The starting design was a 118-residue nanobody directed at a Knr4/Smi1-like domain-containing protein from Nostocales.

Target sequence: MKKREKIERDFQNLLEIIENQRPGYIAAMDEGVSDEIIRDCIKIHPIPEGLMAIYSCVKGLSVSKLIEKFDYPTDFIPGCDLINIYEFDKIINLLKAVHRNPEPWAWQPDMIPFLVYCDVDYYCVRTLPSDQSVVFCSKENQWITICQNIEDFILIITECYKQNAYFLDNVYLEKNYDLEEKIILNFNPNYYSQNDLKPEA

Starting nanobody: QVQLQESGGGLVQAGGSLRLSCTTSGFTRRSPMESWFRQAPGEEREFVGFIENAFDKYRYADSVKGRFTISRDNAKNTFYLQMNSLKTEDTAVYYCAANGGGDNKRYWGQGTQVTVSS

The two are predicted to dock like this:
């Protein structure tokens, strides 16, 4: 099986897990688009195969009017929406404007945002020749490396749903922070050291 | 729509403890940041501490570090400020706040008075 096809299958399995939790979720993410459209919409190249795989399956969260018809949280993971393919240009231009002289720890132009946390912070994937890691870029300008690529990120999220690290609590998608971190550590044993983190910090 | 309500303020002797509560409603998703501020008479509003909810990070002002602890109970839509080893200089109106998504708008409670007597 080609690497791209395996990533697509793993992402589709994740979507089915979320759909079982929240019926109608896949419809809220809409149908995927062609590789040509993905390359036209995402202006940071080369685009990692994992991100191409995601947007070949779905467009991402579609318009607030669809949210009004969908009775569940739209979160791809707690607090985060999957960026719609047609919003990338706007979001990337906003990040460039905010970070016109980026500090070394802030968002960098090689980072493609693909999840938005509460409309202010982003999960991004890096596009450097030897670094396609998934990072969280916060307003505080300190980014955190989560894992080495989108492929692992999809599997991390899948395990978080399967083990109930991500769960529905009335109107919210909530998370068990300790369990999420434990799952991340299984895929990225260097999580603390590479981010200068301590378990209590 | 979005509402925050503090409770638990009152009079306490120096060295004592008090727990403030902030109950939230009207959010469609968990706030990215839940925080406590305070304002003494004639002073500007002062940061006390916050929870950053993406990775469960807690931060405190130096003046309260080690004495105050923020916690939350998501089932009750409530977050707390546990204040231990209280000093007279902790006397203030305490405000809870929570950030909304997308607009960087901060929503405030009405405030609750904490008075620490010697």
């Amino acid at each position: 099986m080609k690497k791209r096809e395996k990533i697509e299958r793993d992402f589709q399995n994740l979507l089915e897990i979320i759909e079982n939790q929240r019926p109608g979720y896949i419809a809220a993410m809409d149908e995927g688009v062609s590789d040509e459209i993905i390359r036209d919409c995402i202006k940071i190249h080369p685009i990692p195969e994992g991100l191409m795989a995601i947007y070949s399956c779905v467009k991402g969260l579609s318009v607030s009017k669809l949210i009004e018809k969908f009775d569940y949280p739209t979160d791809f993971i707690p607090g985060c929406d999957l960026i719609n393919i047609y919003e990338f240009d706007k979001i990337i231009n906003l990040l460039k404007a905010v970070h016109r002289n980026p500090e070394p720890w802030a968002w960098q132009p090689d980072m493609i945002p693909f999840l938005v946390y509460c409309d202010v912070d982003y999960y991004c994937v890096r596009t450097l020749p030897s670094d396609q890691s998934v990072v969280f870029c916060s307003k505080e300008n300190q980014w955190i490396t989560i894992c080495q690529n989108i492929e692992d990120f999809i599997l991390i999220i899948t395990e978080c749903y399967k083990q109930n690290a991500y769960f529905l609590d009335n109107v919210y998608l909530e998370k068990n922070y300790d369990l999420e971190e434990k799952i991340i550590l299984n895929f990225n044993p260097n999580y603390y050291s590479q981010n200068d983190l301590k378990p209590e910090a | 729509q979005v509402q925050l309500q503090e409770s638990g303020g009152g009079l306490v002797q120096a060295g004592g403890s008090l727990r403030l509560s902030c109950t939230t409603s009207g959010f469609t998703r968990r706030s990215p940041m839940e925080s406590w501020f305070r304002q003494a008479p004639g002073e500007e509003r002062e940061f006390v501490g916050f929870i950053e909810n993406a990775f469960d990070k807690y931060r405190y002002a130096d003046s309260v570090k080690g004495r105050f602890t923020i916690s939350r109970d998501n089932a009750k839509n409530t977050f707390y400020l546990q204040m231990n080893s209280l000093k007279t200089e902790d006397t203030a109106v305490y405000y809870c706040a929570a950030n909304g998504g997308g607009d960087n708008k901060r929503y405030w409670g009405q405030g609750t008075q904490v008075t620490v007597s010697s």

All structures and binding effects described here were computed, not measured. Numbering runs sequentially along each chain and follows no antibody scheme.

In CDR1, Arg29 formed salt bridges with the target's Asp75 and Asp81, and Arg30 paired with its Glu174. In CDR2, Ala54 and Phe55 lay against a hydrophobic target surface made of Tyr117, Tyr123, Phe136, Ile144 and Ile146, while Asp56 rested on the target's Tyr177. CDR3 made little contact.

## Variant 1: position 101

Changing glycine 101 to arginine was predicted to diminish binding, so the start remained the running best. This CDR3 glycine had grazed the target's Cys118 and Asp119. With arginine the nanobody could not be placed reliably, which left no contacts to explain the loss.

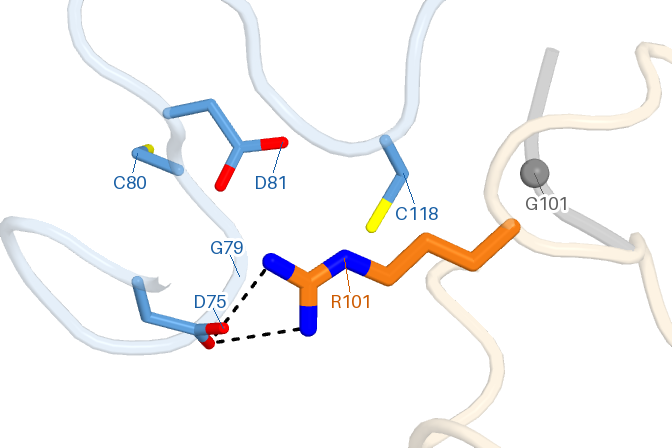
Glycine 101 (gray) to arginine (orange), with target residues including Asp75, Asp81 and Cys118 in blue. These views use one predicted model apiece and draw its polar contacts as dashes; only those that persist from model to model count as bonds in the text.

## Variant 2: positions 53 and 56

With asparagine 53 to tyrosine and aspartate 56 to arginine, the modelled interface improved, and both edits were carried forward. Position 53 kept its backbone hydrogen bond to the target's Tyr177. Arg56 still leaned on that ring and added a salt bridge to the target's Asp178. Removing a negative charge near an acidic residue plausibly helped, though neither edit was tested alone here.

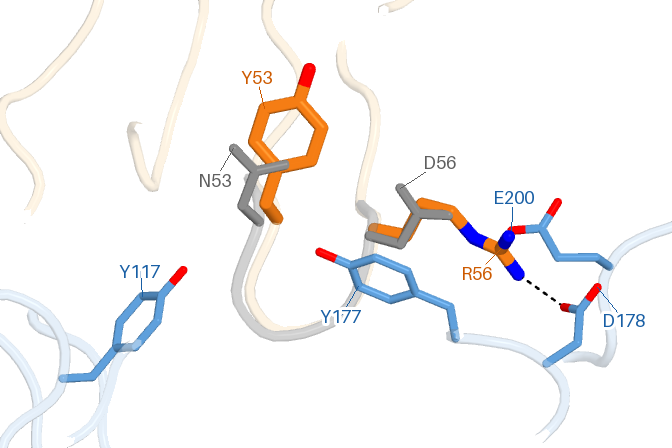
Aspartate 56 to arginine and asparagine 53 to tyrosine, with the target's Tyr177, Asp178 and Glu200.

## Variant 3: positions 30, 54 and 55

Arginine 30 to serine, alanine 54 to leucine and phenylalanine 55 to aspartate were together predicted to diminish binding sharply against the running best. No dependable pose emerged. The edits removed the charge that paired with the target's Asp169 and Glu174, enlarged a closely packed alanine, and put a carboxylate where a ring had met hydrophobic target strands. Any of these could have been costly.

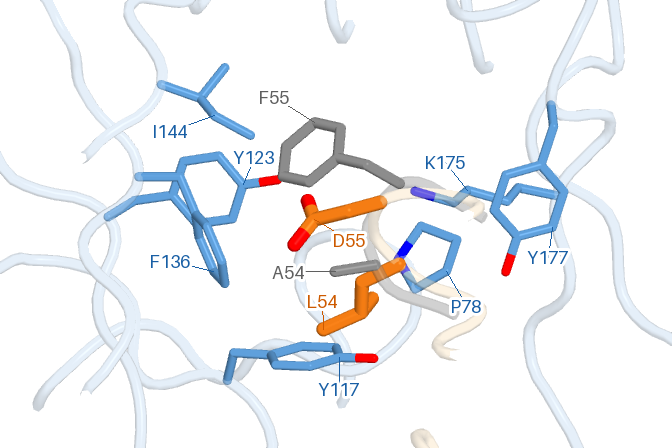
Phenylalanine 55 to aspartate and alanine 54 to leucine, overlaid on the earlier pose beside the target's Tyr117, Phe136 and Ile144.

## Variant 4: positions 52, 54 and 56

Glutamate 52 to serine, alanine 54 to tyrosine and arginine 56 back to aspartate made the modelled interface deteriorate severely, and variant 2 stayed ahead. The placement was too uncertain to read. Tyrosine may have been too large for alanine's spot against the target's Tyr117 and Phe136, and aspartate could not pair with its Asp178.

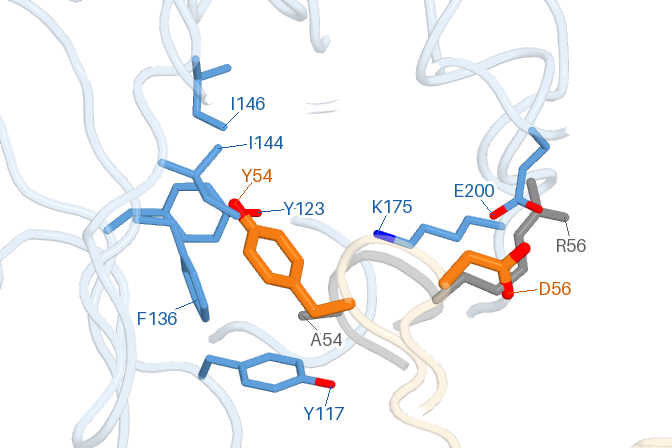
Alanine 54 to tyrosine and arginine 56 to aspartate, overlaid on the earlier pose with the target's Tyr117, Phe136 and Glu200.

## Variant 5: positions 53, 56 and 101

Tyrosine 53 back to asparagine, arginine 56 to asparagine and glycine 101 to methionine were predicted to boost binding, making this the running best. Asn56 stayed against the target's Tyr177 and traded the salt bridge for a hydrogen bond to its Glu200. Met101 settled against the target's Cys118, which glycine had only brushed.

Nearby, the binder's Gly102 gained a backbone hydrogen bond to that cysteine, and its Asp103 paired with the target's Lys139, although contacts with the target's Asp169 and Val120 were lost. A better seated CDR3 was a reasonable explanation, but the credit belonged to the edits jointly.

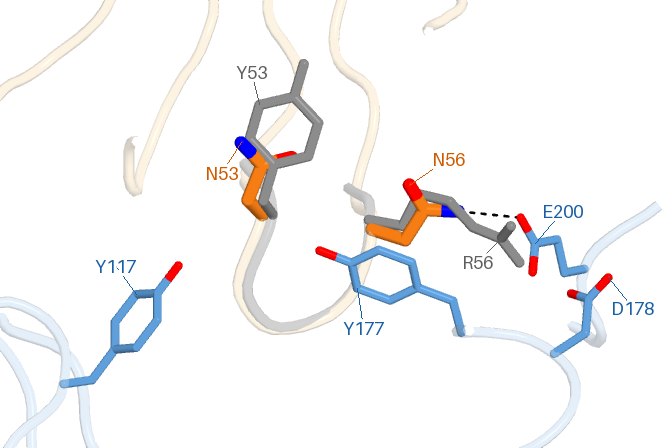
Arginine 56 to asparagine and tyrosine 53 to asparagine, with the target's Tyr177, Asp178 and Glu200.

## Variant 6: position 56

Returning asparagine 56 to arginine left predicted binding about the same, and asparagine was kept. Arginine lost the hydrogen bond to the target's Glu200 but still lay on its Tyr177. The site apparently accepted either side chain, suggesting that the previous gain arose from the other edits.

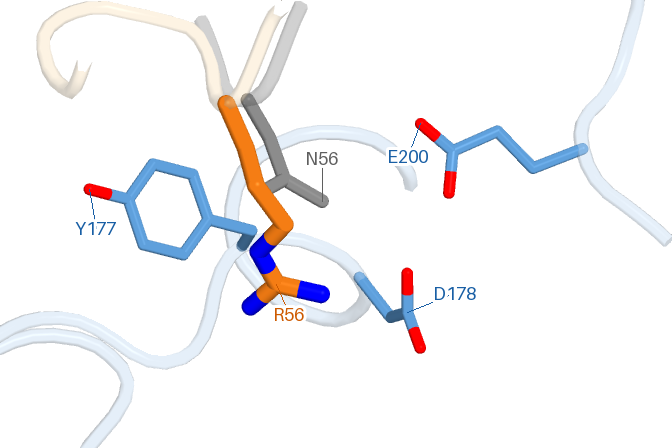
Asparagine 56 to arginine, with the target's Tyr177, Asp178 and Glu200.

## Variant 7: positions 54 and 103

After alanine 54 to proline and aspartate 103 to leucine, the modelled interface deteriorated greatly, and neither was retained. Proline preserved the packing on the target's Tyr117 and Phe136 but lost the backbone hydrogen bond to that tyrosine, perhaps because it has no amide hydrogen to donate. Leucine replaced the salt bridge to the target's Lys139 with nonpolar contact. Either lost polar interaction could have mattered.

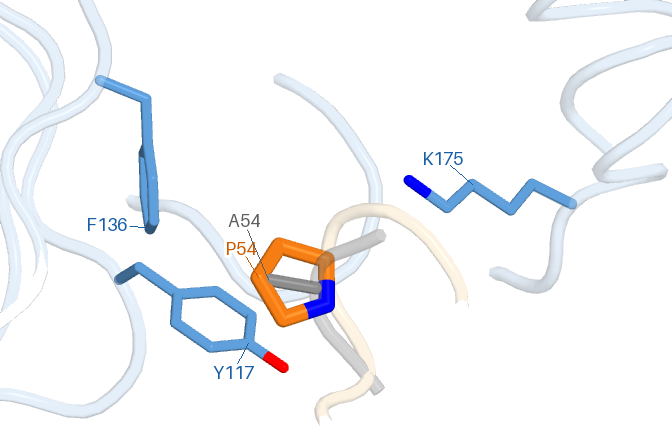
Alanine 54 to proline, with the target's Tyr117, Phe136 and Lys175.

## Variant 8: positions 32, 52 and 54

Combining proline 32 to glutamate, glutamate 52 to glutamine and alanine 54 to tryptophan was predicted to diminish binding heavily relative to variant 5. The binder's Pro32 and Ala54 had both pressed against the target's Tyr117, and the new complex had no trustworthy arrangement. Crowding at position 54 was again a suspect, though the companion edits prevented a firm assignment.

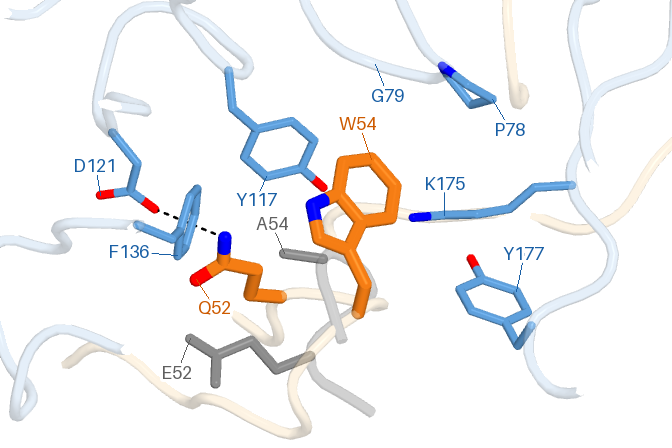
Alanine 54 to tryptophan and glutamate 52 to glutamine, with the target's Tyr117, Phe136 and Lys175.

## Variant 9: positions 30 and 101

Arginine 30 to histidine with methionine 101 to tyrosine caused the modelled interface to deteriorate, leaving the running best unchanged. Histidine, usually neutral, offered the target's Glu174 a hydrogen bond in place of a salt bridge. Tyr101 still touched the target's Cys118, but the binder's Gly102 and Asp103 lost their polar contacts. The cost may have come from either loop.

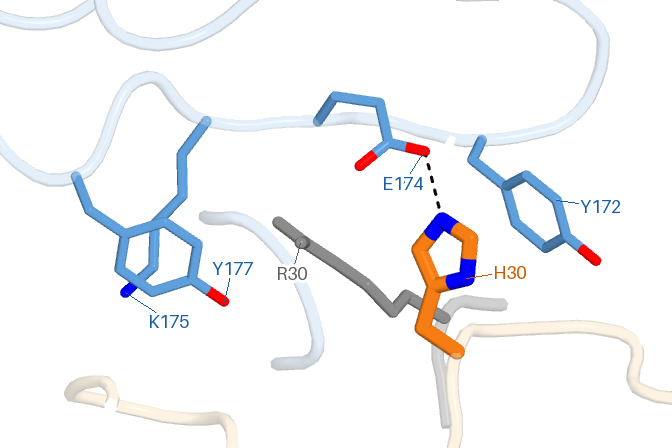
Arginine 30 to histidine, with the target's Tyr172 and Glu174.

## Variant 10: positions 52, 55 and 101

Glutamate 52 to threonine, phenylalanine 55 to isoleucine and methionine 101 to valine were predicted to diminish binding by a wide margin and were dropped. Without a reliable pose, the cause remained uncertain. The shorter, branched side chains may have failed to reach the target's Phe136, Ile144 and Ile146 from position 55, or its Cys118 from position 101.

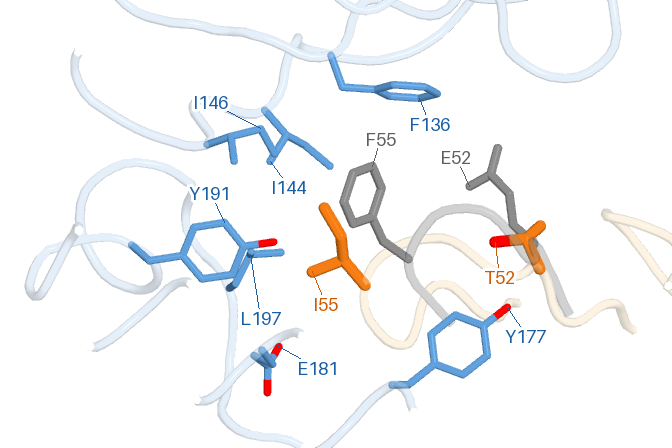
Phenylalanine 55 to isoleucine and glutamate 52 to threonine, overlaid on the earlier pose with the target's Phe136, Ile144 and Ile146.

## Variant 11: positions 28 and 30

With threonine 28 to leucine and arginine 30 to glycine, the modelled interface deteriorated drastically against the running best. No convincing placement was found. Thr28 had only skimmed the target, whereas Arg30 had paired with its Glu174. Glycine removed that charge and may also have loosened CDR1, although a penalty from leucine could not be excluded.

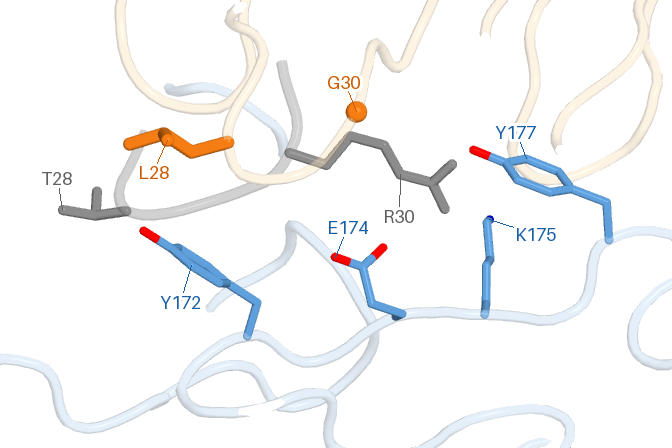
Arginine 30 to glycine and threonine 28 to leucine, with the target's Tyr172 and Glu174.

## Variant 12: positions 29, 52 and 101

Arginine 29 to alanine, glutamate 52 to asparagine and methionine 101 to glutamate were predicted to diminish binding severely, so none was kept. The pose became uncertain. Alanine could not replace arginine's salt bridges to the target's Asp75 and Asp81, and glutamate at 101 probably brought unwelcome negative charge toward the same acidic region.

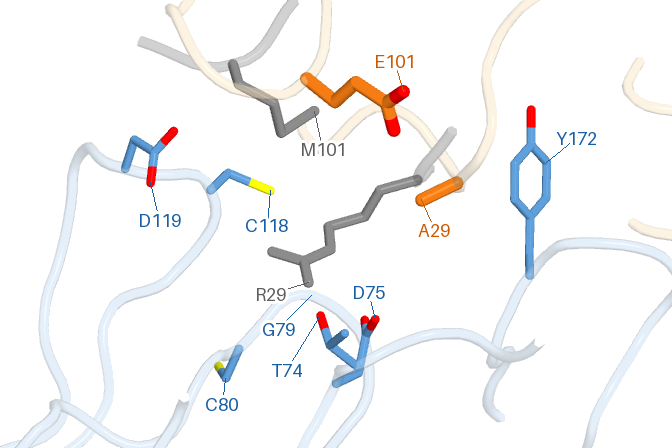
Arginine 29 to alanine and methionine 101 to glutamate, overlaid on the earlier pose with the target's Asp75, Cys118 and Asp119.

## Variant 13: positions 27 and 30

Phenylalanine 27 to threonine plus arginine 30 to asparagine brought a large deterioration in the modelled interface, and variant 5 held its place. The new contacts could not be established. The pair removed a ring that had rested on the target's Tyr172 and the charge facing its Glu174, plausibly weakening CDR1's hold on that stretch.

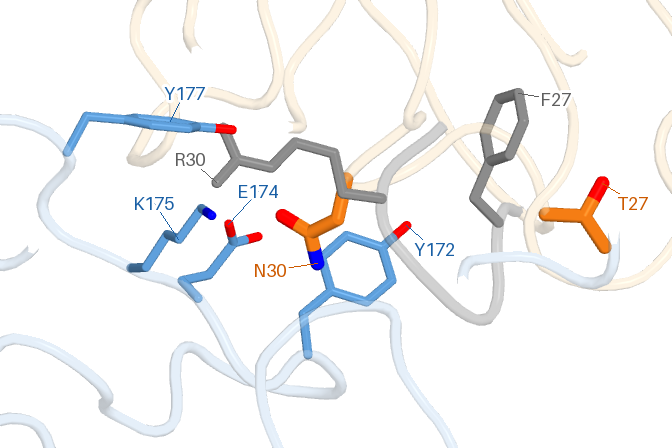
Arginine 30 to asparagine and phenylalanine 27 to threonine, overlaid on the earlier pose with the target's Tyr172 and Glu174.

## Variant 14: position 32

Proline 32 to arginine made essentially no difference to predicted binding and was not adopted. Arginine maintained contact with the target's Tyr117 and Cys118, reached its Val120, and formed salt bridges with its Asp121 and Glu140. The cost of desolvating and ordering a long, charged side chain may have cancelled those gains.

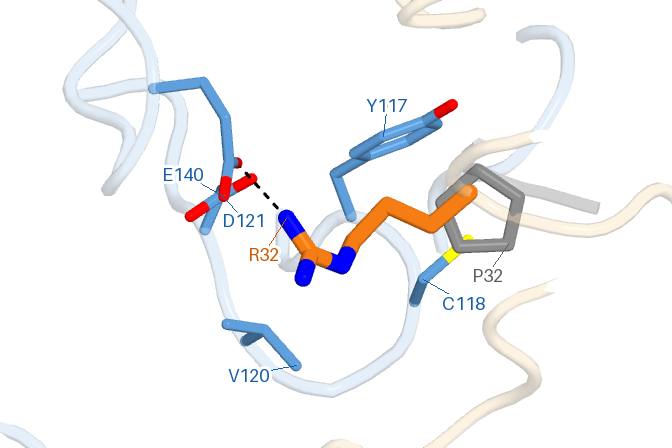
Proline 32 to arginine, with the target's Tyr117, Cys118, Asp121 and Glu140.

## Variant 15: positions 28, 102 and 103

Threonine 28 to isoleucine, glycine 102 to tyrosine and aspartate 103 to threonine were predicted to diminish binding greatly and were discarded. Gly102 had bonded through its backbone to the target's Cys118, and Asp103 had paired with the target's Lys139. With no credible new pose, the contacts could not identify the damaging change.

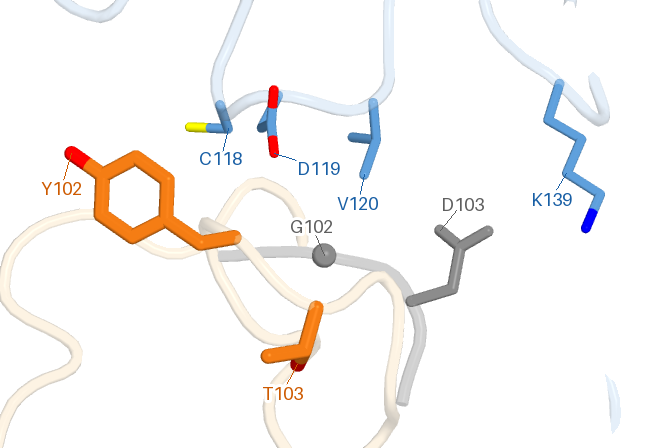
Glycine 102 to tyrosine and aspartate 103 to threonine, with the target's Cys118, Val120 and Lys139.

## Variant 16: position 102

On its own, glycine 102 to phenylalanine improved the modelled interface and gave a new running best. Phe102 merely grazed the target's Asp81, and the backbone bond to its Cys118 disappeared. The pose shifted, however: the binder's Arg29 gained packing on the target's Asp75, framework Asn74 hydrogen-bonded to the target's Glu174, and Met101 reached the target's Tyr117.

Contacts with the target's Tyr123 and Lys139 were lost. The benefit therefore seemed indirect, since the new ring's own contacts did not explain it.

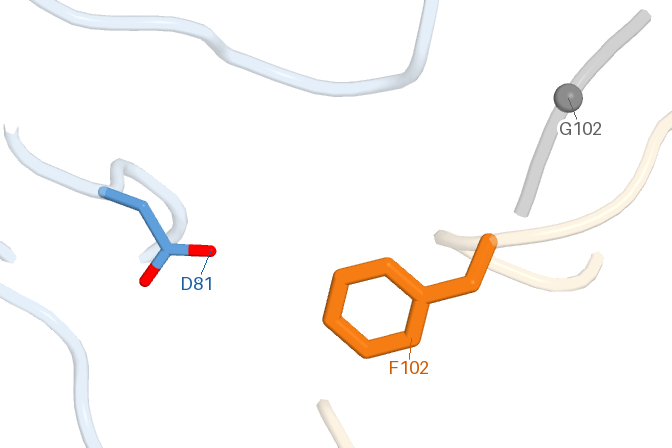
Glycine 102 to phenylalanine near the target's Asp81, with the old binder overlaid on the new pose.

## The overall best and what the target favors

Variant 16 ranked best, carrying aspartate 56 to asparagine, glycine 101 to methionine and glycine 102 to phenylalanine. It was predicted to bind far better than the start, with moderate confidence in the modelled interface.

Final nanobody: QVQLQESGGGLVQAGGSLRLSCTTSGFTRRSPMESWFRQAPGEEREFVGFIENAFNKYRYADSVKGRFTISRDNAKNTFYLQMNSLKTEDTAVYYCAANGMFDNKRYWGQGTQVTVSS

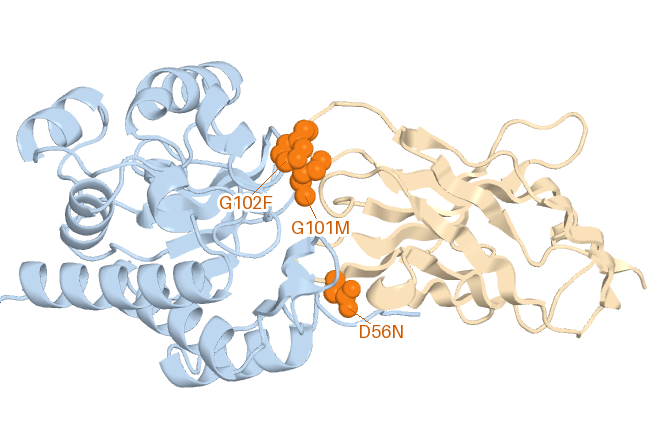
The whole final complex, with the target pale blue, the binder pale orange and side chains that differ from the start as orange spheres.

The predictions favored arginines at binder positions 29 and 30, facing the target's Asp75, Asp81 and Glu174. They also favored a small residue with a free backbone amide at 54 and an aromatic ring at 55, set against the target's hydrophobic strands. These preferences were inferred from contacts and combined edits, so their individual weights remained uncertain.

Asparagine and arginine served about equally at 56, as did proline and arginine at 32. In CDR3, the preferred combination was a flexible, hydrophobic methionine at 101, against the target's Tyr117 and Cys118, followed by phenylalanine at 102. The predictions argued against removing either CDR1 arginine, putting bulk or proline at 54, giving up the ring at 55, or placing a charge at 101.